The target is the protein-lysine N-methyltransferase BYL167_LOCUS4322 from Bdelloidea, possibly a single domain of it.

Target sequence: MNIDDDDDGPPQLSAETLKALQEWQQEQENNKTNNVPGEDWQLSQFWYNNETATRLMNEVIAILPQNGKCACIACPTVWSLMRKEHPEMDNILFEYDTRFSTDSNSFIEYDYNDDDRIEQNYFSLKHTFDVLIIDPPFLSRECFEKVSRLVKFIGKTTPQCKHIICTGAIQEENIKDFFPGAYRVLFQPQHERNLMNPFACFVDYETKTLNTE

Starting nanobody, numbered sequentially along the chain: QVQLVESGGGLVQAGGSLRLSCAVSGRIDDTYALGWFRQAPGKEREFVATIFWGMGAMLYADSVKGRFTISRDTAKNMVFLQMNSLKIEDTALYYCAVRKVTPYGGRIRPEGNAYWGQGTQVTVSS

Modelled complex:
Amino acid sequence: MNIDDDDDGPPQLSAETLKALQEWQQEQENNKTNNVPGEDWQLSQFWYNNETATRLMNEVIAILPQNGKCACIACPTVWSLMRKEHPEMDNILFEYDTRFSTDSNSFIEYDYNDDDRIEQNYFSLKHTFDVLIIDPPFLSRECFEKVSRLVKFIGKTTPQCKHIICTGAIQEENIKDFFPGAYRVLFQPQHERNLMNPFACFVDYETKTLNTE
Amino acid sequence: QVQLVESGGGLVQAGGSLRLSCAVSGRIDDTYALGWFRQAPGKEREFVATIFWGMGAMLYADSVKGRFTISRDTAKNMVFLQMNSLKIEDTALYYCAVRKVTPYGGRIRPEGNAYWGQGTQVTVSS
């Protein structure tokens, strides 16, 4: 048996995170029926595969300064992999779904709808993070703008904070508008399920690993 | 209150192409997803493709990836499905649908009820 045979399978996550993903998946399966057979809009299937989570983790390891802080915004699989493989790393998950709160010291509840309360809710975290990994929803420009406000509040001021933004390639205008130093790299995020809506990775610094094959 | 009218169905030989259109009347905004579904005789209705009205992000069923393209024209309030390399198994009644969606953390979920068109028949012959 070869542990490395399935690099596009799910990341090797903690048992608690796997349980949270399984519960979320079961909730999505129940929603597929929505009281109308055959009405599955396939809206919520964006968990990174193992190769993607590993590539993102390795980049963060390469760029995070000694004793630096990393935030994962709405990307619990990367966060969980980093917690498992590098528990010494100061790495905090911002996530709405509290089922992913497997370590209360490294989890912060985040609701895009509380955008008017960012300063009240996160005052103690103002300008503290050195590296942010961000997976903003691609529903609307408004959603992207709300995520960008959180990110700019908690991240250290430019150029001290590095941003890694993984999202649908269609968001490139939003990247240009809200992160005007960011550019697209060669690394292309992949999910456990095959999606035709292409994802891209954008960074605002010279990467160590993401602009190579 | 949204009404949907599909057009563009017809008979086509395998390997051929068709373009379906869906005219949307009523108020839709960036909180809506529009999609195409299909139902073959004796089968459950199945998902074909979705486009988010706001950003234009697209999702496809595995069976149509690389062959079908969903698109929208927000100025004309229209959604399209370009179907290329058609196969006999693509034969079905094709429905346009629209549904409100909402962000949920870093994800998106459906809200309320969908509105459906009456469908347009696509028949692919050998």

All structures and outcomes here are computed predictions, not laboratory measurements.

Trial 1 introduces G35W into the starting nanobody, the initial baseline, and predicted binding is much weaker. In the baseline, CDR1 residue G35 lies just within reach of target W41, which binder A33, F37, F47 and T50 surround. The mutant has no reliable pose, plausibly because a second indole cannot fit into this space.

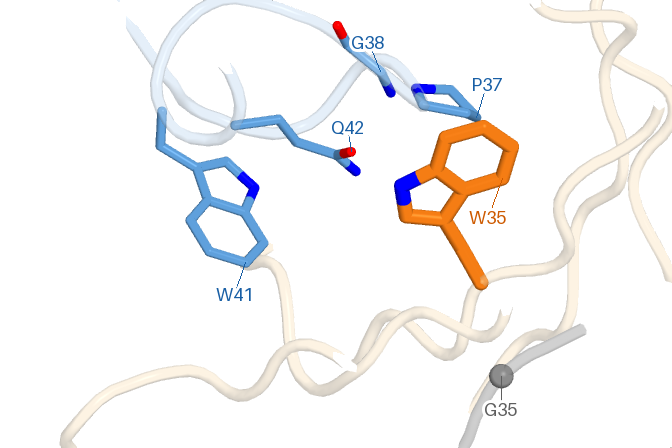
G35W near target P37, G38, W41 and Q42, with the old side chain gray, the new one orange and target residues blue, as in all close-ups. Dashes in these pictures mark polar contacts in a single prediction; the description keeps to bonds found in a majority of the models.

Trial 2 combines L34F in CDR1 with R109P in CDR3, giving weaker predicted binding. Binder L34 only grazes target W41, and R109 only grazes target L43. With no dependable model of the mutant complex, the contacts offer no explanation, although a bulkier ring or a constrained backbone could disturb the nanobody itself.

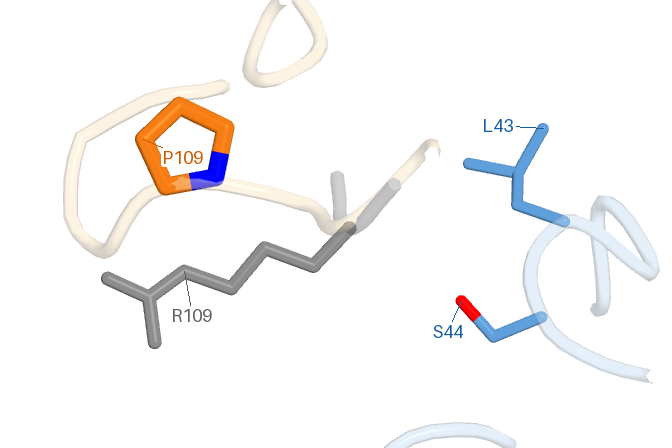
R109P near target L43 and S44, with the variant overlaid on the baseline pose.

In trial 3, L34M/F52Y/P110L leaves predicted binding essentially unchanged. Binder M34 remains marginal to target W41, and Y52 in CDR2 keeps the phenylalanine's packing against target L43, F138 and L139. L110 in CDR3 retains target L43 and also reaches W41. The hydrophobic contacts are largely preserved, consistent with the neutral result, and the mutations are not carried forward.

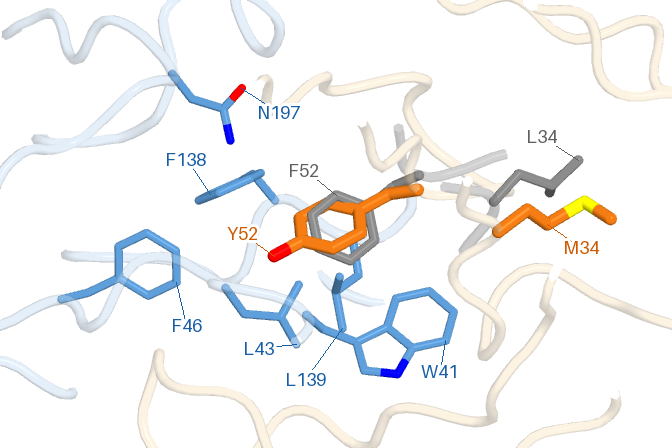
F52Y and L34M with target W41, L43, F46, F138, L139 and N197.

Trial 4 tests T50E in CDR2, and predicted binding weakens. Like the threonine, the glutamate packs against target W41, and it adds contact with target Q42, including a hydrogen bond to its backbone. However, binder F47 loses W41, and L59 shifts from target L43 to Q42. The new bond probably does not repay the cost of placing a charge among nonpolar side chains.

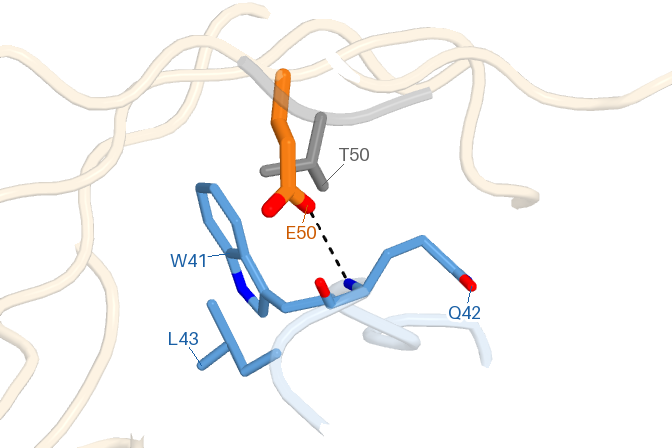
T50E beside target W41, Q42 and L43.

Predicted binding is weaker with G54L/M55Q, the CDR2 pair of trial 5. Binder G54 only brushes target L139, whereas M55 lies against target F138, L139, S140, I170 and Q171 and forms a backbone-to-backbone hydrogen bond with L139. The mutant cannot be placed with confidence. Either lost glycine flexibility or a polar amide on this largely hydrophobic patch could be responsible.

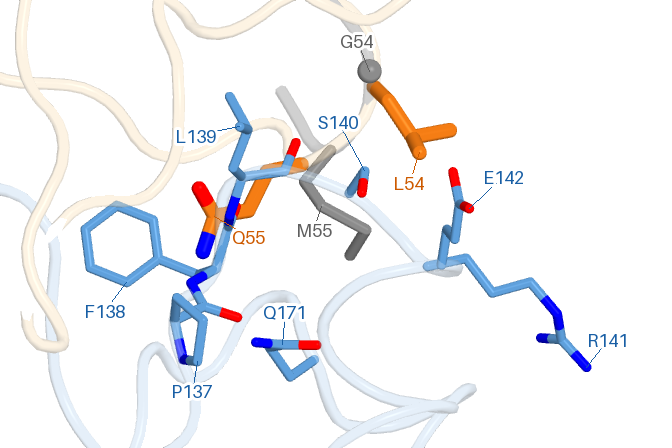
M55Q and G54L near target F138, L139, S140 and Q171, overlaid on the baseline pose.

Trial 6 pairs W53V with R109P, and predicted binding becomes much weaker, with no reliable pose. Binder W53 in CDR2 has no consistent target contact and R109 is peripheral, so lost contacts do not account for this. The proline shared with trial 2 may distort CDR3, but it is never tested alone.

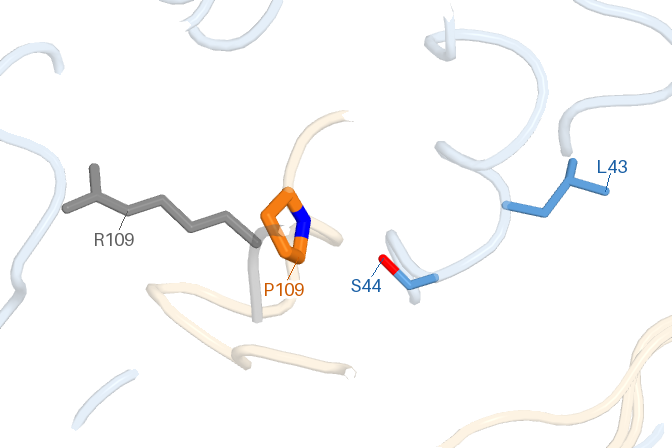
R109P beside target L43 and S44.

With R109V alone, in trial 7, predicted binding is stronger. The arginine's faint contact with target L43 gives way to equally faint valine contacts with target Q28 and Q45. Elsewhere, binder I108 gains target F138, framework residues E44 and R45 reach target P37 and V36, respectively, and binder L59 loses L43. The benefit therefore seems indirect, perhaps because a β-branched residue helps position CDR3. R109V enters the baseline.

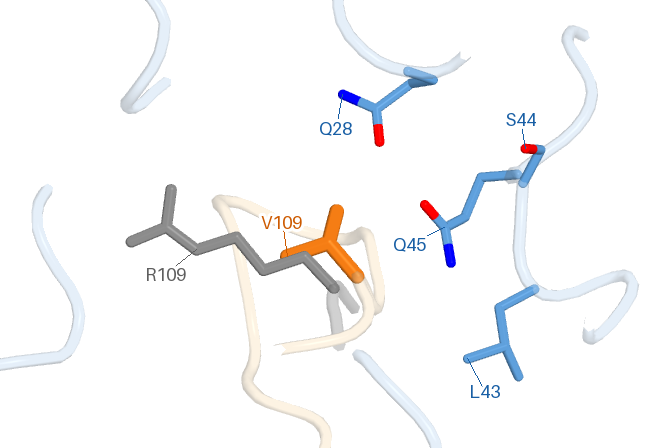
R109V with target Q28, L43, S44 and Q45.

Trial 8 makes the CDR3 mutation R99P, for which predicted binding is much weaker. Binder R99 forms a salt bridge with target E39 and packs against target W41. Proline removes the charge and long side chain while restricting the backbone, any of which might explain why no credible pose emerges.

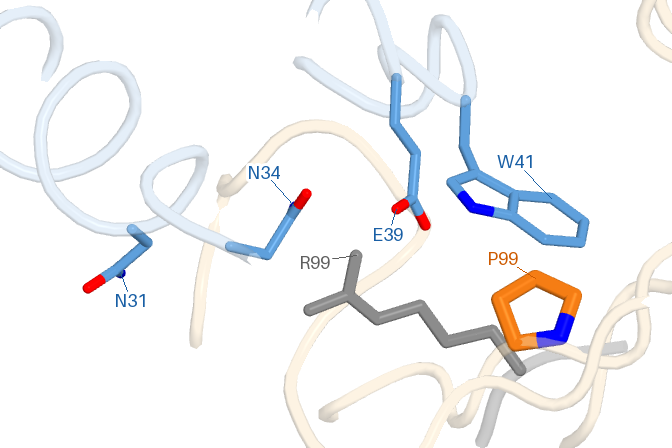
R99P near target N31, N34, E39 and W41, overlaid on the baseline pose.

In trial 9, F52Y/R107K yields much weaker predicted binding. Binder Y52 again preserves the phenylalanine's contacts. In CDR3, R107 packs against target W24, Q45 and W47 and forms a salt bridge with target E95. Lysine keeps the tryptophans and hydrogen-bonds to the backbone of target F46, but loses Q45 and the salt bridge. Because F52Y was part of the neutral trial 3, the missing guanidinium group is the likelier cause, though this is not isolated.

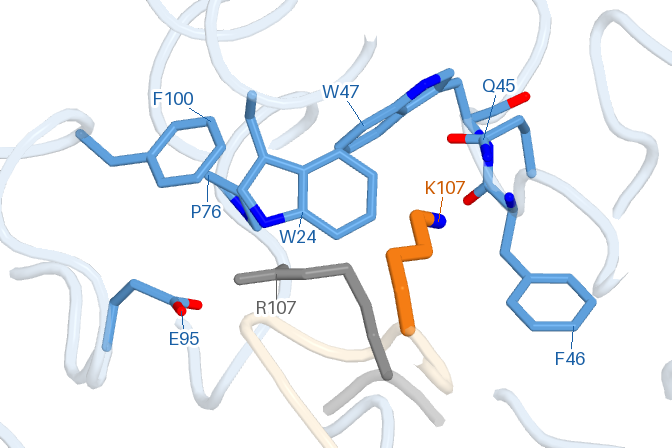
R107K with target W24, Q45, F46, W47 and E95.

Trial 10 applies L59Y/Y104I/R107Q, and predicted binding is much weaker, with the pose unresolved. Binder L59 in CDR2 has only glancing contacts, but Y104 in CDR3 packs against target Y96 and D97 and hydrogen-bonds to D97. Removing its ring and hydroxyl along with the charge of binder R107 plausibly loosens the whole loop.

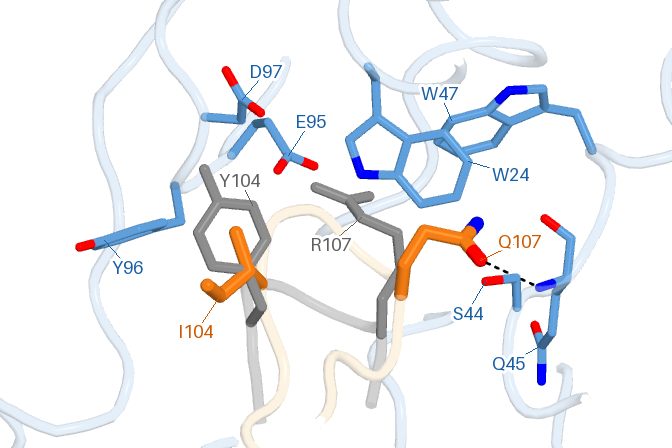
R107Q and Y104I with target W24, W47, E95, Y96 and D97.

Y104I is tested alone in trial 11, where predicted binding is weaker. Isoleucine still meets target Y96 but loses both the packing and the hydrogen bond with target D97. This site appears to prefer a long aromatic side chain with a polar tip.

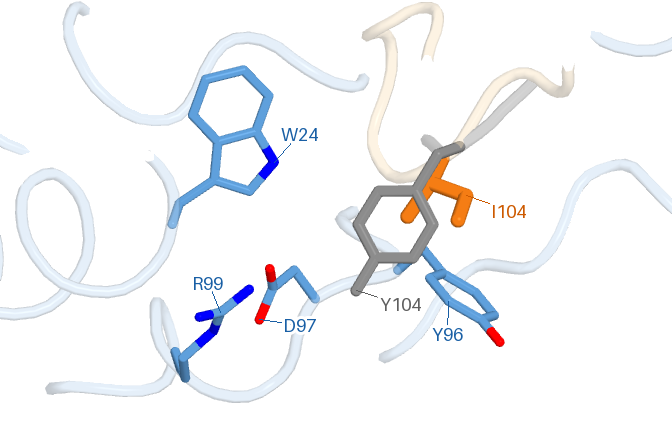
Y104I with target W24, Y96, D97 and R99.

Trial 12 introduces D30T/A33T/L59Y, and predicted binding strengthens. In CDR1, T30 keeps the aspartate's contact with target S140, and T33 keeps the alanine's contact with target W41. Binder Y59 packs against target L43, which the leucine only skimmed in the baseline. That firmer contact may help, as may removing a negative charge near an acidic target, but the contributions cannot be separated. All three mutations join the baseline.

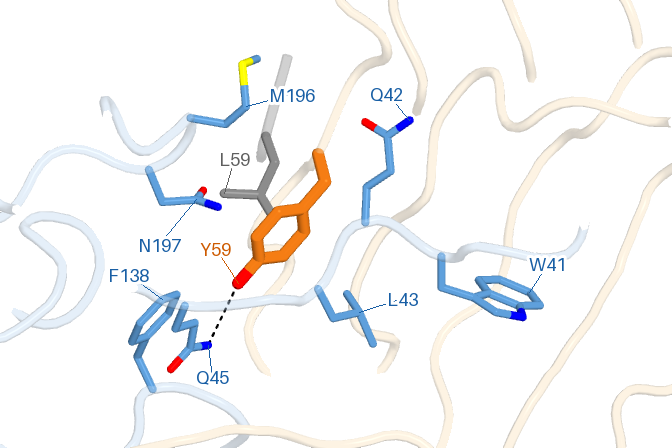
L59Y with target W41, Q42, L43, F138, M196 and N197.

For I108M in trial 13, predicted binding is much weaker and no trustworthy pose is found. Binder I108 in CDR3 packs against target L139 while its backbone hydrogen-bonds to target Q45. Methionine is also hydrophobic, so the loss suggests that isoleucine's compact, branched shape matters.

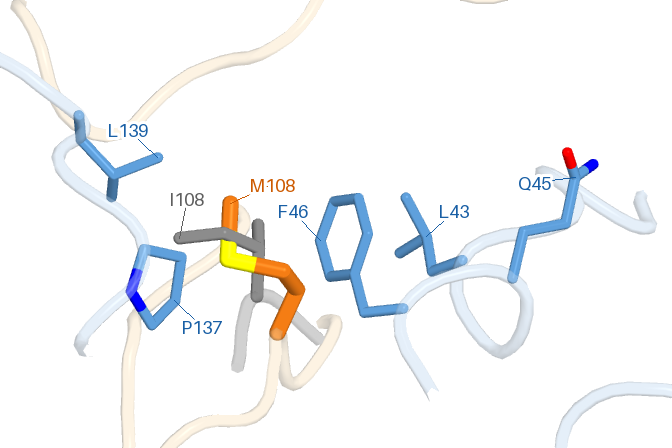
I108M with target L43, Q45, F46, P137 and L139.

Trial 14 combines Y104I/R107Q/I108M and gives much weaker predicted binding, again without a settled pose. The replaced side chains contact target Y96 and D97, W24 and W47, and L139, respectively. Y104I and I108M are each unfavorable alone, so the result says little about R107Q itself.

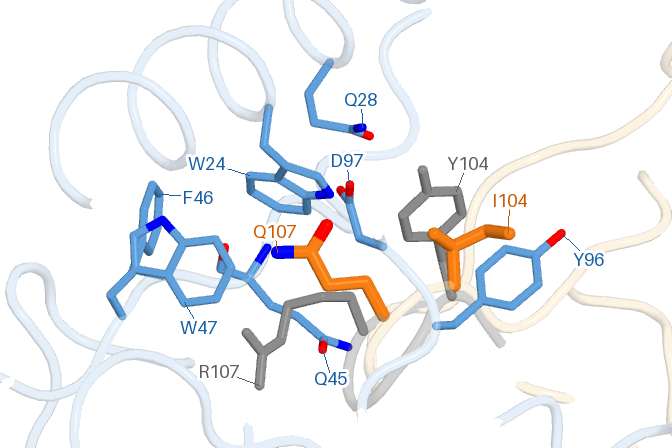
R107Q and Y104I near target W24, W47, Y96 and D97, overlaid on the baseline pose.

In trial 15, T33S/Y59F makes predicted binding stronger. Binder S33 still packs against target W41. F59 retains target L43 and adds M196, which framework residue K65 no longer contacts. A ring without a hydroxyl may sit more easily between these nonpolar side chains. Both mutations pass into the baseline.

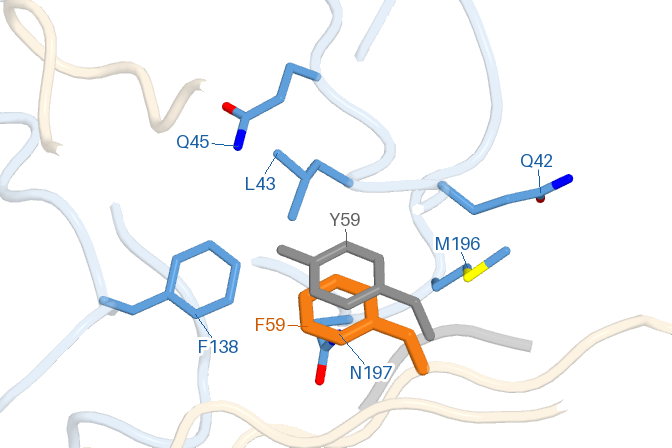
Y59F with target Q42, L43, F138, M196 and N197.

Trial 16 restores the hydroxyl with F59Y, and predicted binding is much weaker. The tyrosine loses its packing against target L43 and M196 and only brushes Q42, F138 and N197. This isolates a preference for phenylalanine when binder residue 33 is serine. Tyrosine did pack against L43 alongside T33 in trial 12, so its cost may depend on context.

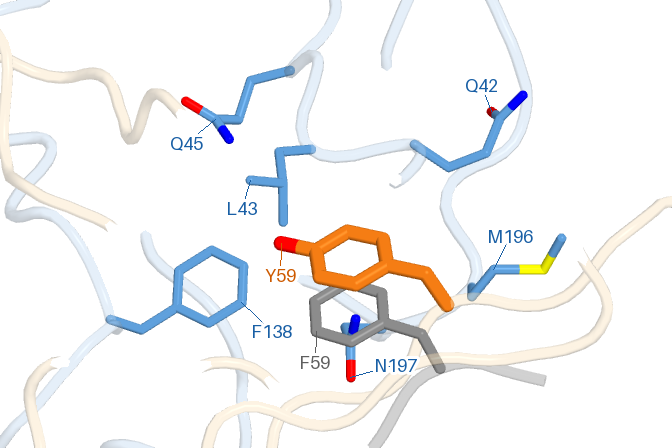
F59Y with target Q42, L43, F138, M196 and N197.

The best design is that of trial 15, which differs from the start by D30T/A33S/L59F/R109V. Its predicted binding is much stronger than that of the starting nanobody, and its modelled interface is moderately confident.

Final sequence: QVQLVESGGGLVQAGGSLRLSCAVSGRIDTTYSLGWFRQAPGKEREFVATIFWGMGAMFYADSVKGRFTISRDTAKNMVFLQMNSLKIEDTALYYCAVRKVTPYGGRIVPEGNAYWGQGTQVTVSS

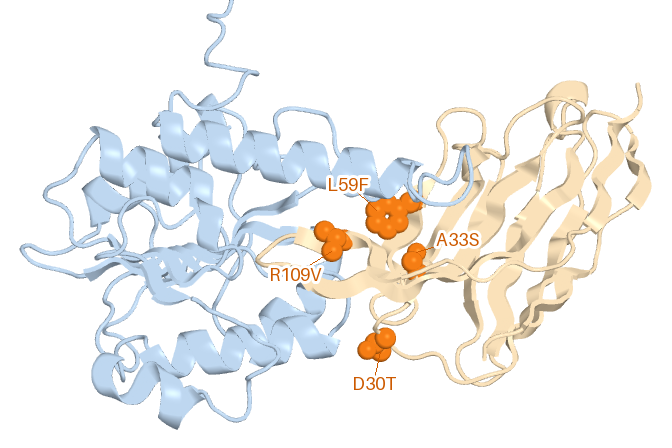
The final complex, with the target pale blue, the binder pale orange and side chains that differ from the start as orange spheres.

The predictions favor a binder that encloses target W41 with aromatic F37 and F47 and small, uncharged residues at 33, 35 and 50, while binder R99 pairs with target E39. The hydrophobic surface around target L43, F138, L139 and M196 suits an aromatic residue at binder position 52, methionine at 55, phenylalanine at 59 and isoleucine at 108, although M55 is never varied alone. In CDR3, the models favor Y104 against target Y96 and D97, and valine over arginine at 109. They also appear to favor R107 against target W24 and W47, where its acidic partner varies between models and is D135 in the final one.

The changes to avoid are tryptophan at binder position 35, glutamate at 50, proline at 99, isoleucine at 104, methionine at 108 and, alongside S33, tyrosine at 59. G54L/M55Q, proline at 109 and lysine or glutamine at 107 are also disfavored, though only on the evidence of combined mutations.